# Design review: a minibinder against a Brachyspira leucine-rich repeat protein

The target was a leucine-rich repeat protein from Brachyspira, or possibly one domain of it. The site lay in loops, mostly near the start of the chain, with a mixture of hydrophobic, polar and acidic side chains.

Target sequence: MKLPNNLETIPDSMLESCGSINTITIPASVKKIENSVFFYCKNFENIRFLNGNLQSMTVGKDIFAGCPLKNVYIPKNSSASDEEWRNTLGIKSTVKIIRE

Starting binder sequence: DRPKKFIERLAKLALKFAKEFLKTGGDEDEYAELYLQAFKDRRKDLKPGFAADLYEKLADRLEREARSIKEKKAASFLKKLKKVLRKAAEEARQ

Predicted starting complex, target first:
């Protein structure tokens, strides 16, 4: 599943319960991820962000609730710390943040 | 047993996605296809005949929404979604 490259907001619950998503790439254009976007995506392990400017994004609540998330890939040059990314995304300490 | 609530939730999502399409000026087909793929993936467990019935019911619901919407581009997007859903229903019935 591929998000449009000019998408700016991922609406509330848009990909809720999508069972075939293992990995998704968030286009650099995305400025807002609303609540519960990936709620109960039961195979969702990996998310890749193309926008390293964390301050340019607003992230809602519970976007990974019910997901077996393992890895968050962020741009190597992101000036935000791993802790800032972790807090903004609401992810558990067991989730790896990988700079690529 | 709860198809009415499911159809209502998907119709609300379609309206939200129409708003995003209008805001970004993106490709209508690309946005409509994303919506359809998300719906299919959400309920890939359904038997084809039942899925086809849901696609058609949702398409009918979106057609009614499109008639009540004043924003011309949003109404057009909902009509596009209606068409792709009816095609998906035909394909599911083979």
């Amino acid at each position: 599943m591929k998000l449009p490259n000019n998408l700016e907001t991922i609406p509330d619950s848009m990909l809720e319960s999508c069972g075939s998503i293992n990995t998704i790439t968030i286009p650099a254009s995305v400025k807002k991820i609303e609540n519960s976007v990936f709620f109960y995506c039961k195979n969702f392990e990996n998310i890749r962000f193309l926008n390293g400017n964390l301050q340019s994004m607003t992230v809602g609540k519970d976007i990974f609730a019910g997901c077996p998330l393992k890895n968050v890939y962020i741009p190597k040059n992101s000036s935000a710390s791993d802790e800032e990314w972790r807090n903004t995304l609401g992810i558990k300490s067991t989730v790896k943040i990988i700079r690529e | 047993d709860r198809p009415k609530k499911f159809i209502e939730r998907l119709a609300k999502l379609a309206l939200k996605f129409a708003k995003e399409f209008l805001k970004t000026g993106g490709d209508e087909d690309e946005y409509a296809e994303l919506y359809l793929q998300a719906f299919k993936d959400r309920r890939k467990d359904l038997k084809p005949g039942f899925a086809a019935d849901l696609y058609e019911k949702l398409a009918d619901r979106l057609e009614r929404e499109a008639r009540s919407i004043k924003e011309k581009k949003a109404a057009s997007f909902l009509k596009k979604l209606k068409k792709v859903l009816r095609k998906a229903a035909e394909e599911a019935r083979q």

The 94-residue binder faced the site with its first two helices. All structures and binding outcomes here were computed predictions, not measurements. Each candidate was made from, and compared with, the baseline, meaning the best design up to that point.

## E30L

What E30L did to predicted binding was reduce it, and the change was dropped. On helix 2, leucine rested against target P4 just as glutamate had, so the contacts did not explain the loss.

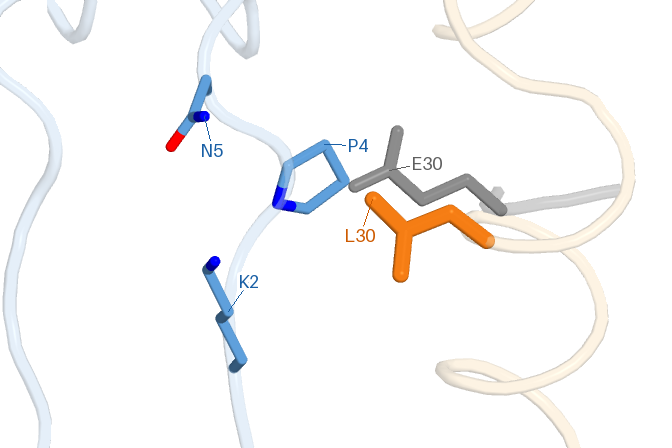
E30L beside target K2, P4 and N5, with the old side chain gray, the new one orange and target residues blue. Here and below, any dashes link polar atoms that lie close in one sampled model; the description keeps to bonds found in a majority of the models.

## E20S and R42I

All told, this candidate was predicted to bind far more weakly and was set aside. Binder E20, on helix 1, had hydrogen-bonded to the backbone of target E8 and T9. Binder R42, on helix 2, had done likewise with target S13, M14 and E16. Serine is shorter and an isoleucine side chain cannot hydrogen-bond, so either change could have removed an anchor, but no reliable pose emerged.

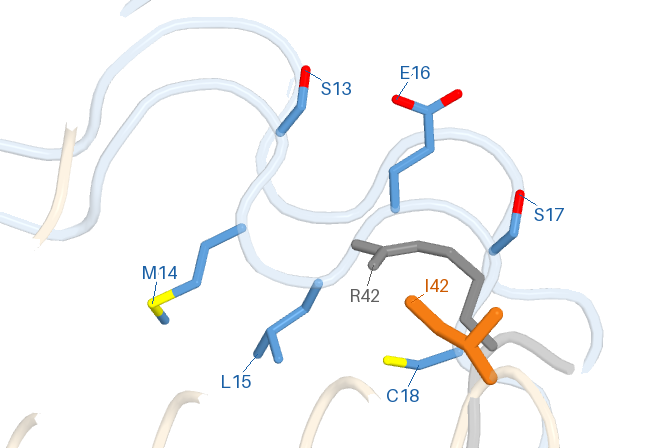
R42I beside the target stretch from S13 to C18.

## Y31M

With Y31M, modelled binding deteriorated, so tyrosine stayed. On helix 2, it had lain against target P4 and L7 and hydrogen-bonded to target N6. Methionine kept the hydrophobic contacts and reached target M14, but lost the hydrogen bond. Binder L13 also left target M14, and a new salt bridge from binder K16 to target D12 apparently did not compensate.

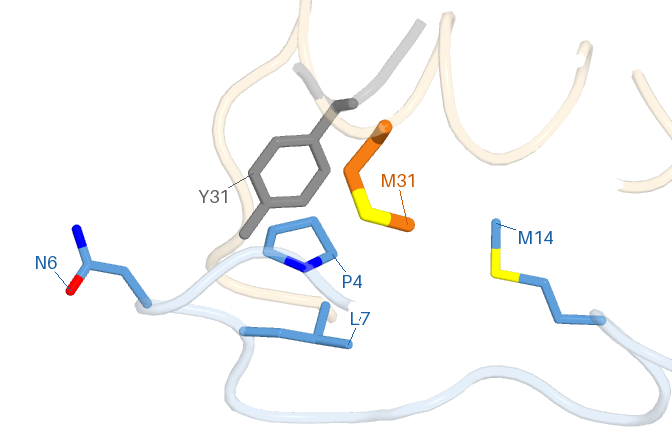
Y31M among target P4, N6, L7 and M14.

## Y31A

Relative to the baseline, Y31A greatly weakened the predicted association and was discarded. The binder could not be placed with confidence. Since alanine fared worse than methionine, bulk against target P4 and L7 probably mattered in addition to the hydrogen bond.

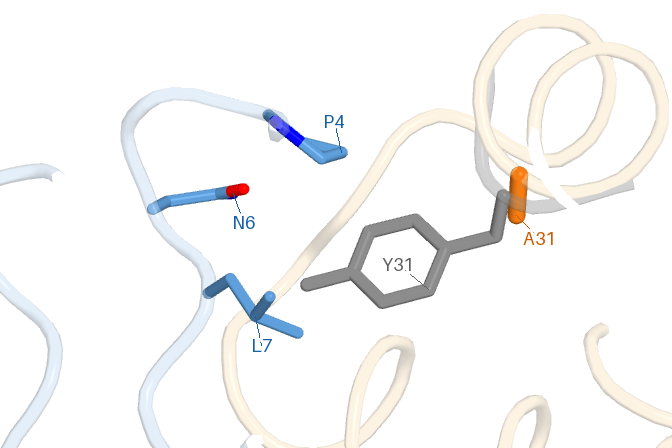
Y31A beside target P4, N6 and L7.

## L13I

The effect of L13I on predicted binding was a large improvement, and this candidate became the baseline. Leucine on helix 1 had touched target M14. Isoleucine touched both S13 and M14 of the target, and binder Y35 now met that methionine too. Branching closer to the backbone may have let the target loop sit more snugly against both helices.

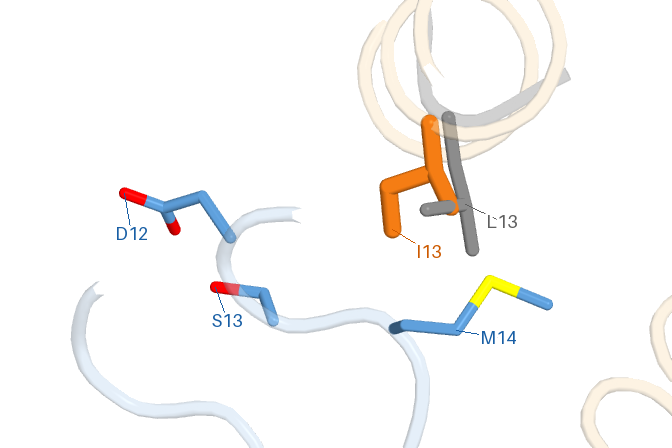
L13I beside target D12, S13 and M14.

## F17Y and E20N

Overall, this pair bound far more weakly in the prediction and was not kept. Binder F17, on helix 1, had covered target P11 and M14. Tyrosine held M14 and hydrogen-bonded to its backbone, but left P11. Binder N20 touched that proline instead of bonding to the backbone of target E8 and T9, while binder I13 lost target S13 and M14. The interface seemed to have shifted, with neither change separable as the cause.

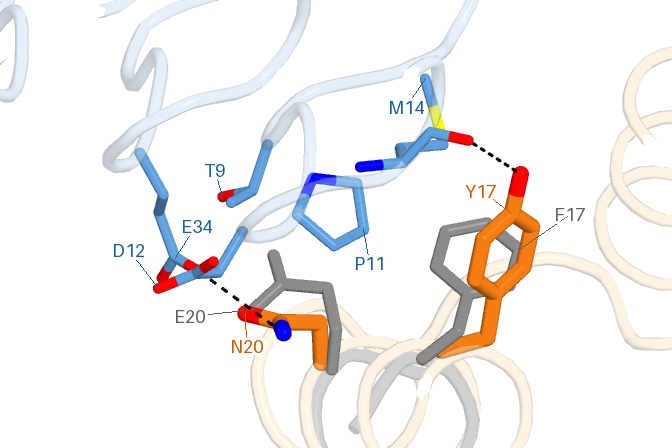
F17Y and E20N near target T9, P11 and M14, with the old binder laid onto the new pose.

## K16F and L34Y

For K16F with L34Y, expected binding fell sharply, and the baseline stood. Binder K16, on helix 1, had touched target P11 and formed a salt bridge with target E34. Binder L34, on helix 2, had nestled among target M1, L3, P4 and M14. Lost charge or added bulk could have been responsible, but there was no dependable pose to judge from.

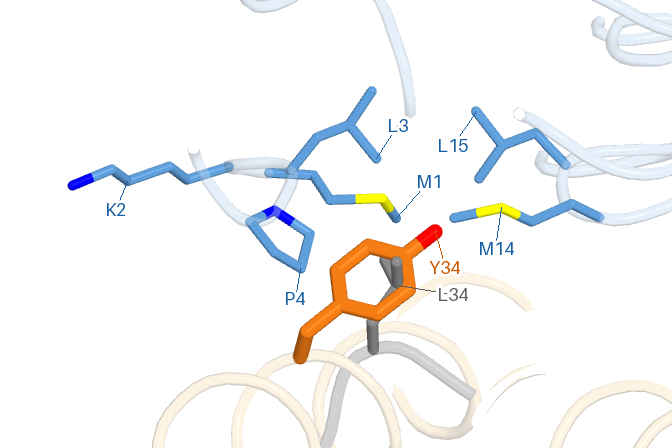
L34Y among target M1 to P4, M14 and L15.

## R9N and E20K

Against the baseline, R9N with E20K greatly weakened the computed association and was rejected. Binder R9, on helix 1, had a hydrogen bond to target S13 and a salt bridge to target E16, whereas asparagine made no lasting contact. Binder K20 paired with target E34 but gave up the bonds to the backbone of target E8 and T9. Lysine cannot accept hydrogen bonds as glutamate does, which may have contributed.

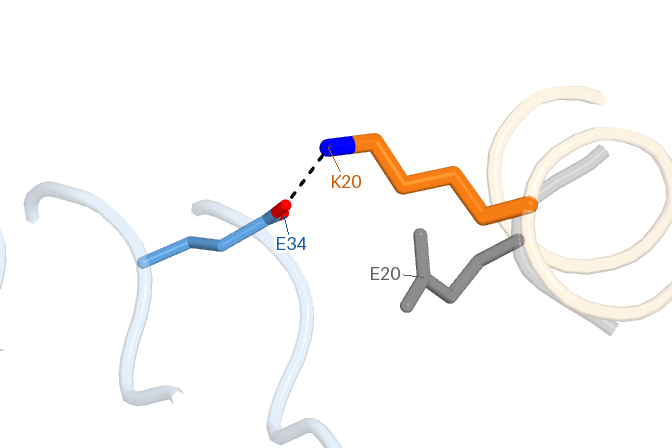
E20K beside target E34, with the old binder laid onto the new pose.

## E20F and R42Y

What these changes did to predicted binding was cut it severely, and neither was retained. In the baseline, binder E20 bonded to the backbone of target E8 and T9, and binder R42 to that of target S13. Aromatic rings were probably poor substitutes for these flexible polar groups, though the candidate's pose was too uncertain to read.

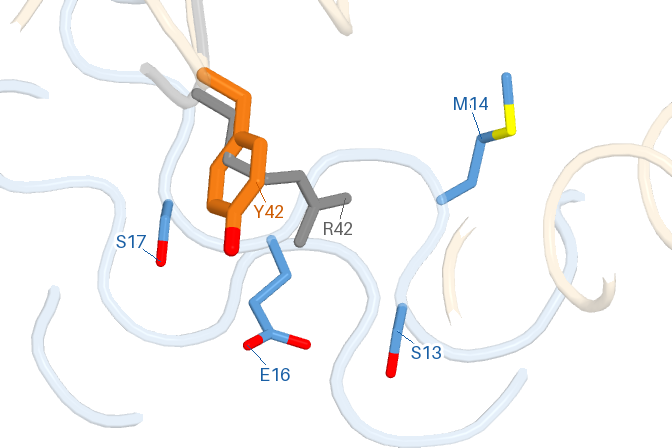
R42Y near target S13, M14, E16 and S17, with the candidate laid onto the earlier design's pose.

## K16Y and K23Y

Taken together, these helix 1 changes gave much weaker modelled binding and were dropped. Binder Y16 kept target P11 and hydrogen-bonded to target T9, but lacked lysine's salt bridge to target E34. Binder Y23 only grazed target E8 and lost lysine's hydrogen bond to target T9. The bond from binder Y31 to target N6 also disappeared, suggesting a disturbance beyond the changed positions.

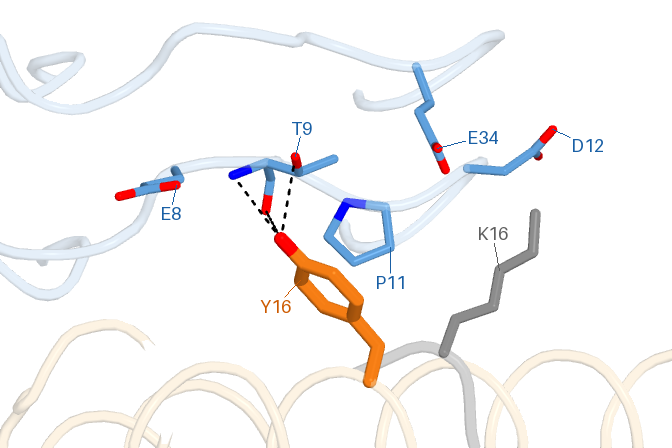
K16Y near target T9, P11 and E34.

## I13Y

With I13Y, predicted binding deteriorated greatly, so isoleucine stayed. Tyrosine kept target S13 and hydrogen-bonded to target E16, but lost target M14. Binder L34 lost that methionine as well, and binder R42 released the backbone of target S13. The ring was probably too large for a position where even leucine and isoleucine differed markedly.

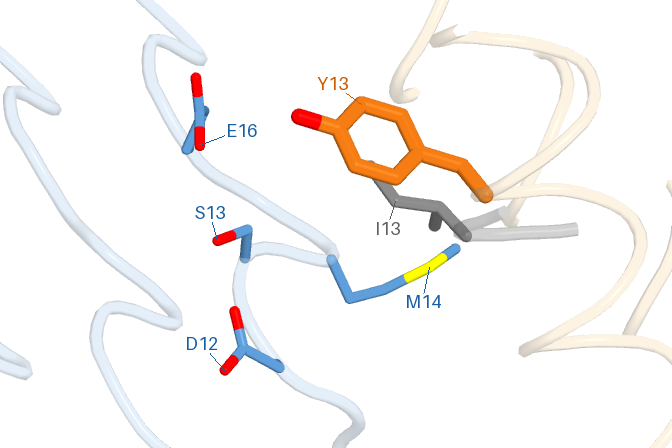
I13Y beside target D12, S13, M14 and E16.

## L10R and R42Q

Relative to the baseline, this pair strengthened the predicted association, and both changes were carried forward alongside L13I. Binder L10, on helix 1, had made no consistent contact, whereas arginine hydrogen-bonded to the backbone of target S13 and M14. Binder Q42 exchanged the old arginine's bond to the target S13 backbone for backbone bonds at target M14 and E16, and leaned on target C18. Holding this loop from both helices plausibly helped, but neither change was tested alone.

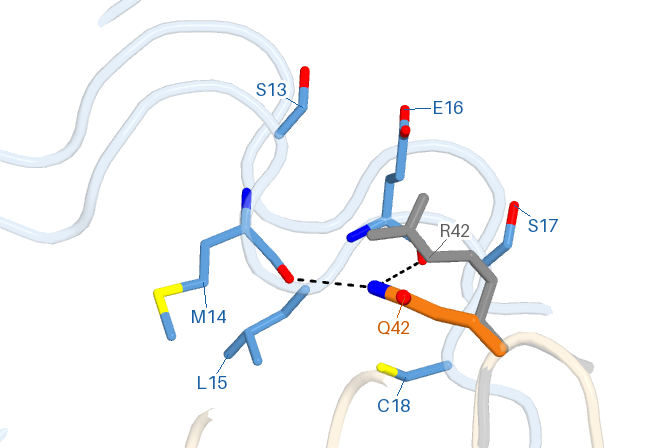
R42Q beside the target loop from S13 to C18.

## K16I

The effect of K16I on computed binding was a large reduction, and lysine was retained. Both side chains touched target P11, but binder R10 and I13 lost their contacts with target S13, and binder E20 sat close to the like charge of target E8. A positive charge here may have suited the acidic surroundings, consistent with the earlier pairs containing K16F and K16Y.

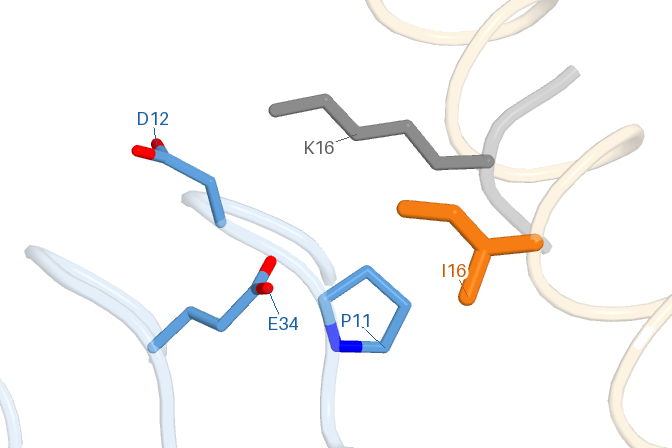
K16I near target P11, D12 and E34.

## K23R and L34F

All told, this candidate was predicted to bind no differently, and the baseline stayed. Binder R23 preserved the salt bridge to target E8 but not the hydrogen bond to target T9. Binder F34 kept leucine's partners and added target K2 and L15. Binder E30 traded its salt bridge with target K2 for a backbone bond at target N5, so gains and losses may have cancelled.

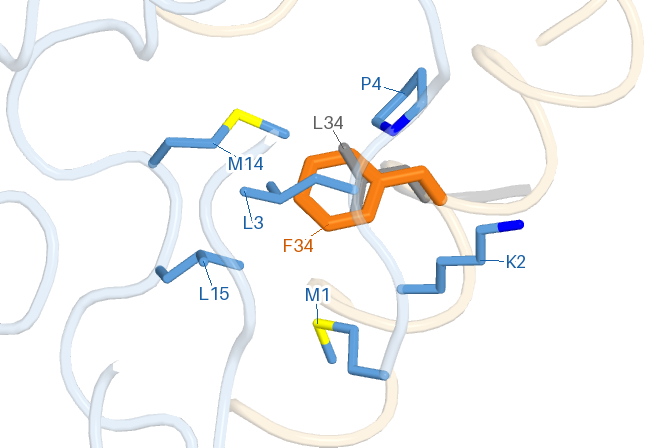
L34F among target M1 to P4, M14 and L15.

## Q37S and S68K

For Q37S with S68K, expected binding remained about the same, and neither was adopted. Binder position 37, on helix 2, only brushed target M1 with either side chain. Position 68, on helix 3, had no stable target contact before or after. Contacts from binder T24 to target N6 and binder E30 to target K2 were lost at little apparent cost.

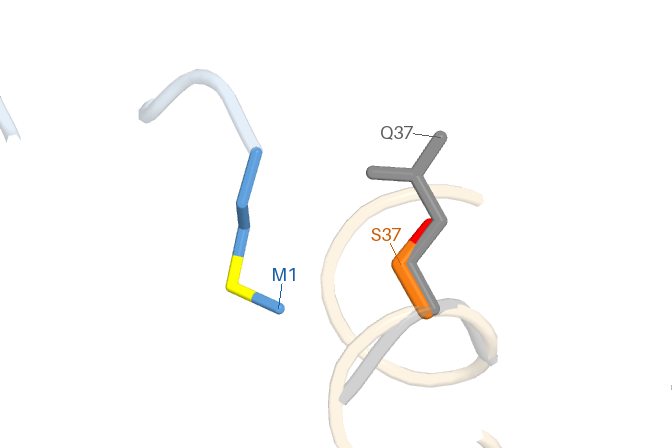
Q37S beside target M1.

## L34F and Q37S

Compared with the baseline, this pair left the modelled association essentially unaltered and was not kept. Binder F34 again added target K2 and L15, and binder S37 settled against target M1. However, binder T24 and Y31 lost their hydrogen bonds to target N6. The larger ring seemed to be accommodated without net benefit.

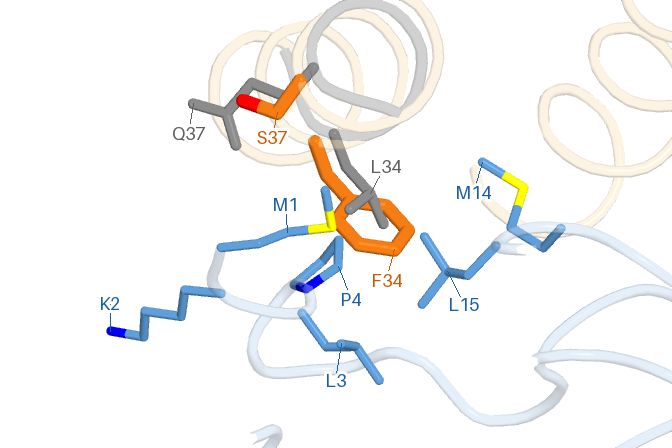
L34F and Q37S near target M1 to P4, M14 and L15.

## Y35F

What Y35F did to predicted binding was essentially nothing, so tyrosine remained. Either ring on helix 2 lay against target M14, suggesting that the hydroxyl was dispensable.

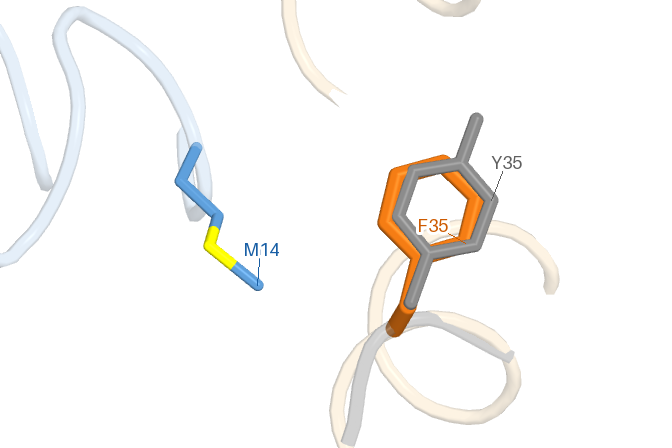
Y35F beside target M14.

## L10R, L13I and R42Q together

The best design carried L10R, L13I and R42Q. It was predicted to bind far better than the start, with a confidently modelled interface.

Final binder sequence: DRPKKFIERRAKIALKFAKEFLKTGGDEDEYAELYLQAFKDQRKDLKPGFAADLYEKLADRLEREARSIKEKKAASFLKKLKKVLRKAAEEARQ

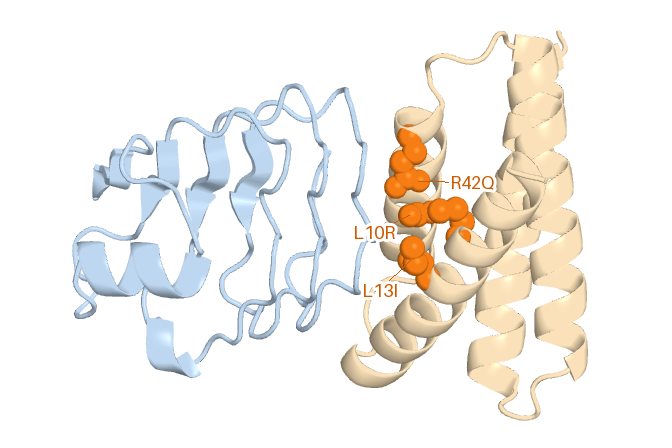
The final complex, with the target pale blue, the binder pale orange and the side chains changed by L10R, L13I and R42Q as orange spheres.

The predictions favored a hydrophobic center, with binder I13, F17, L34 and Y35 around target M14, and binder Y31 against target P4 and L7. Isoleucine was much preferred to leucine or tyrosine at binder position 13, and tyrosine to methionine or alanine at 31. Phenylalanine was tolerated at 35 and, in paired changes, at 34.

Around that center, they favored polar side chains that hydrogen-bonded to the target's loop backbone: binder R10 and Q42 as a pair, and probably E20. Every candidate replacing E20 fared far worse, though each carried another change. Binder D41 made similar bonds to target G19 and S20 but was never varied. The predictions argued against enlarging binder position 13 to tyrosine, shrinking position 31, or replacing K16 with a hydrophobic or aromatic residue.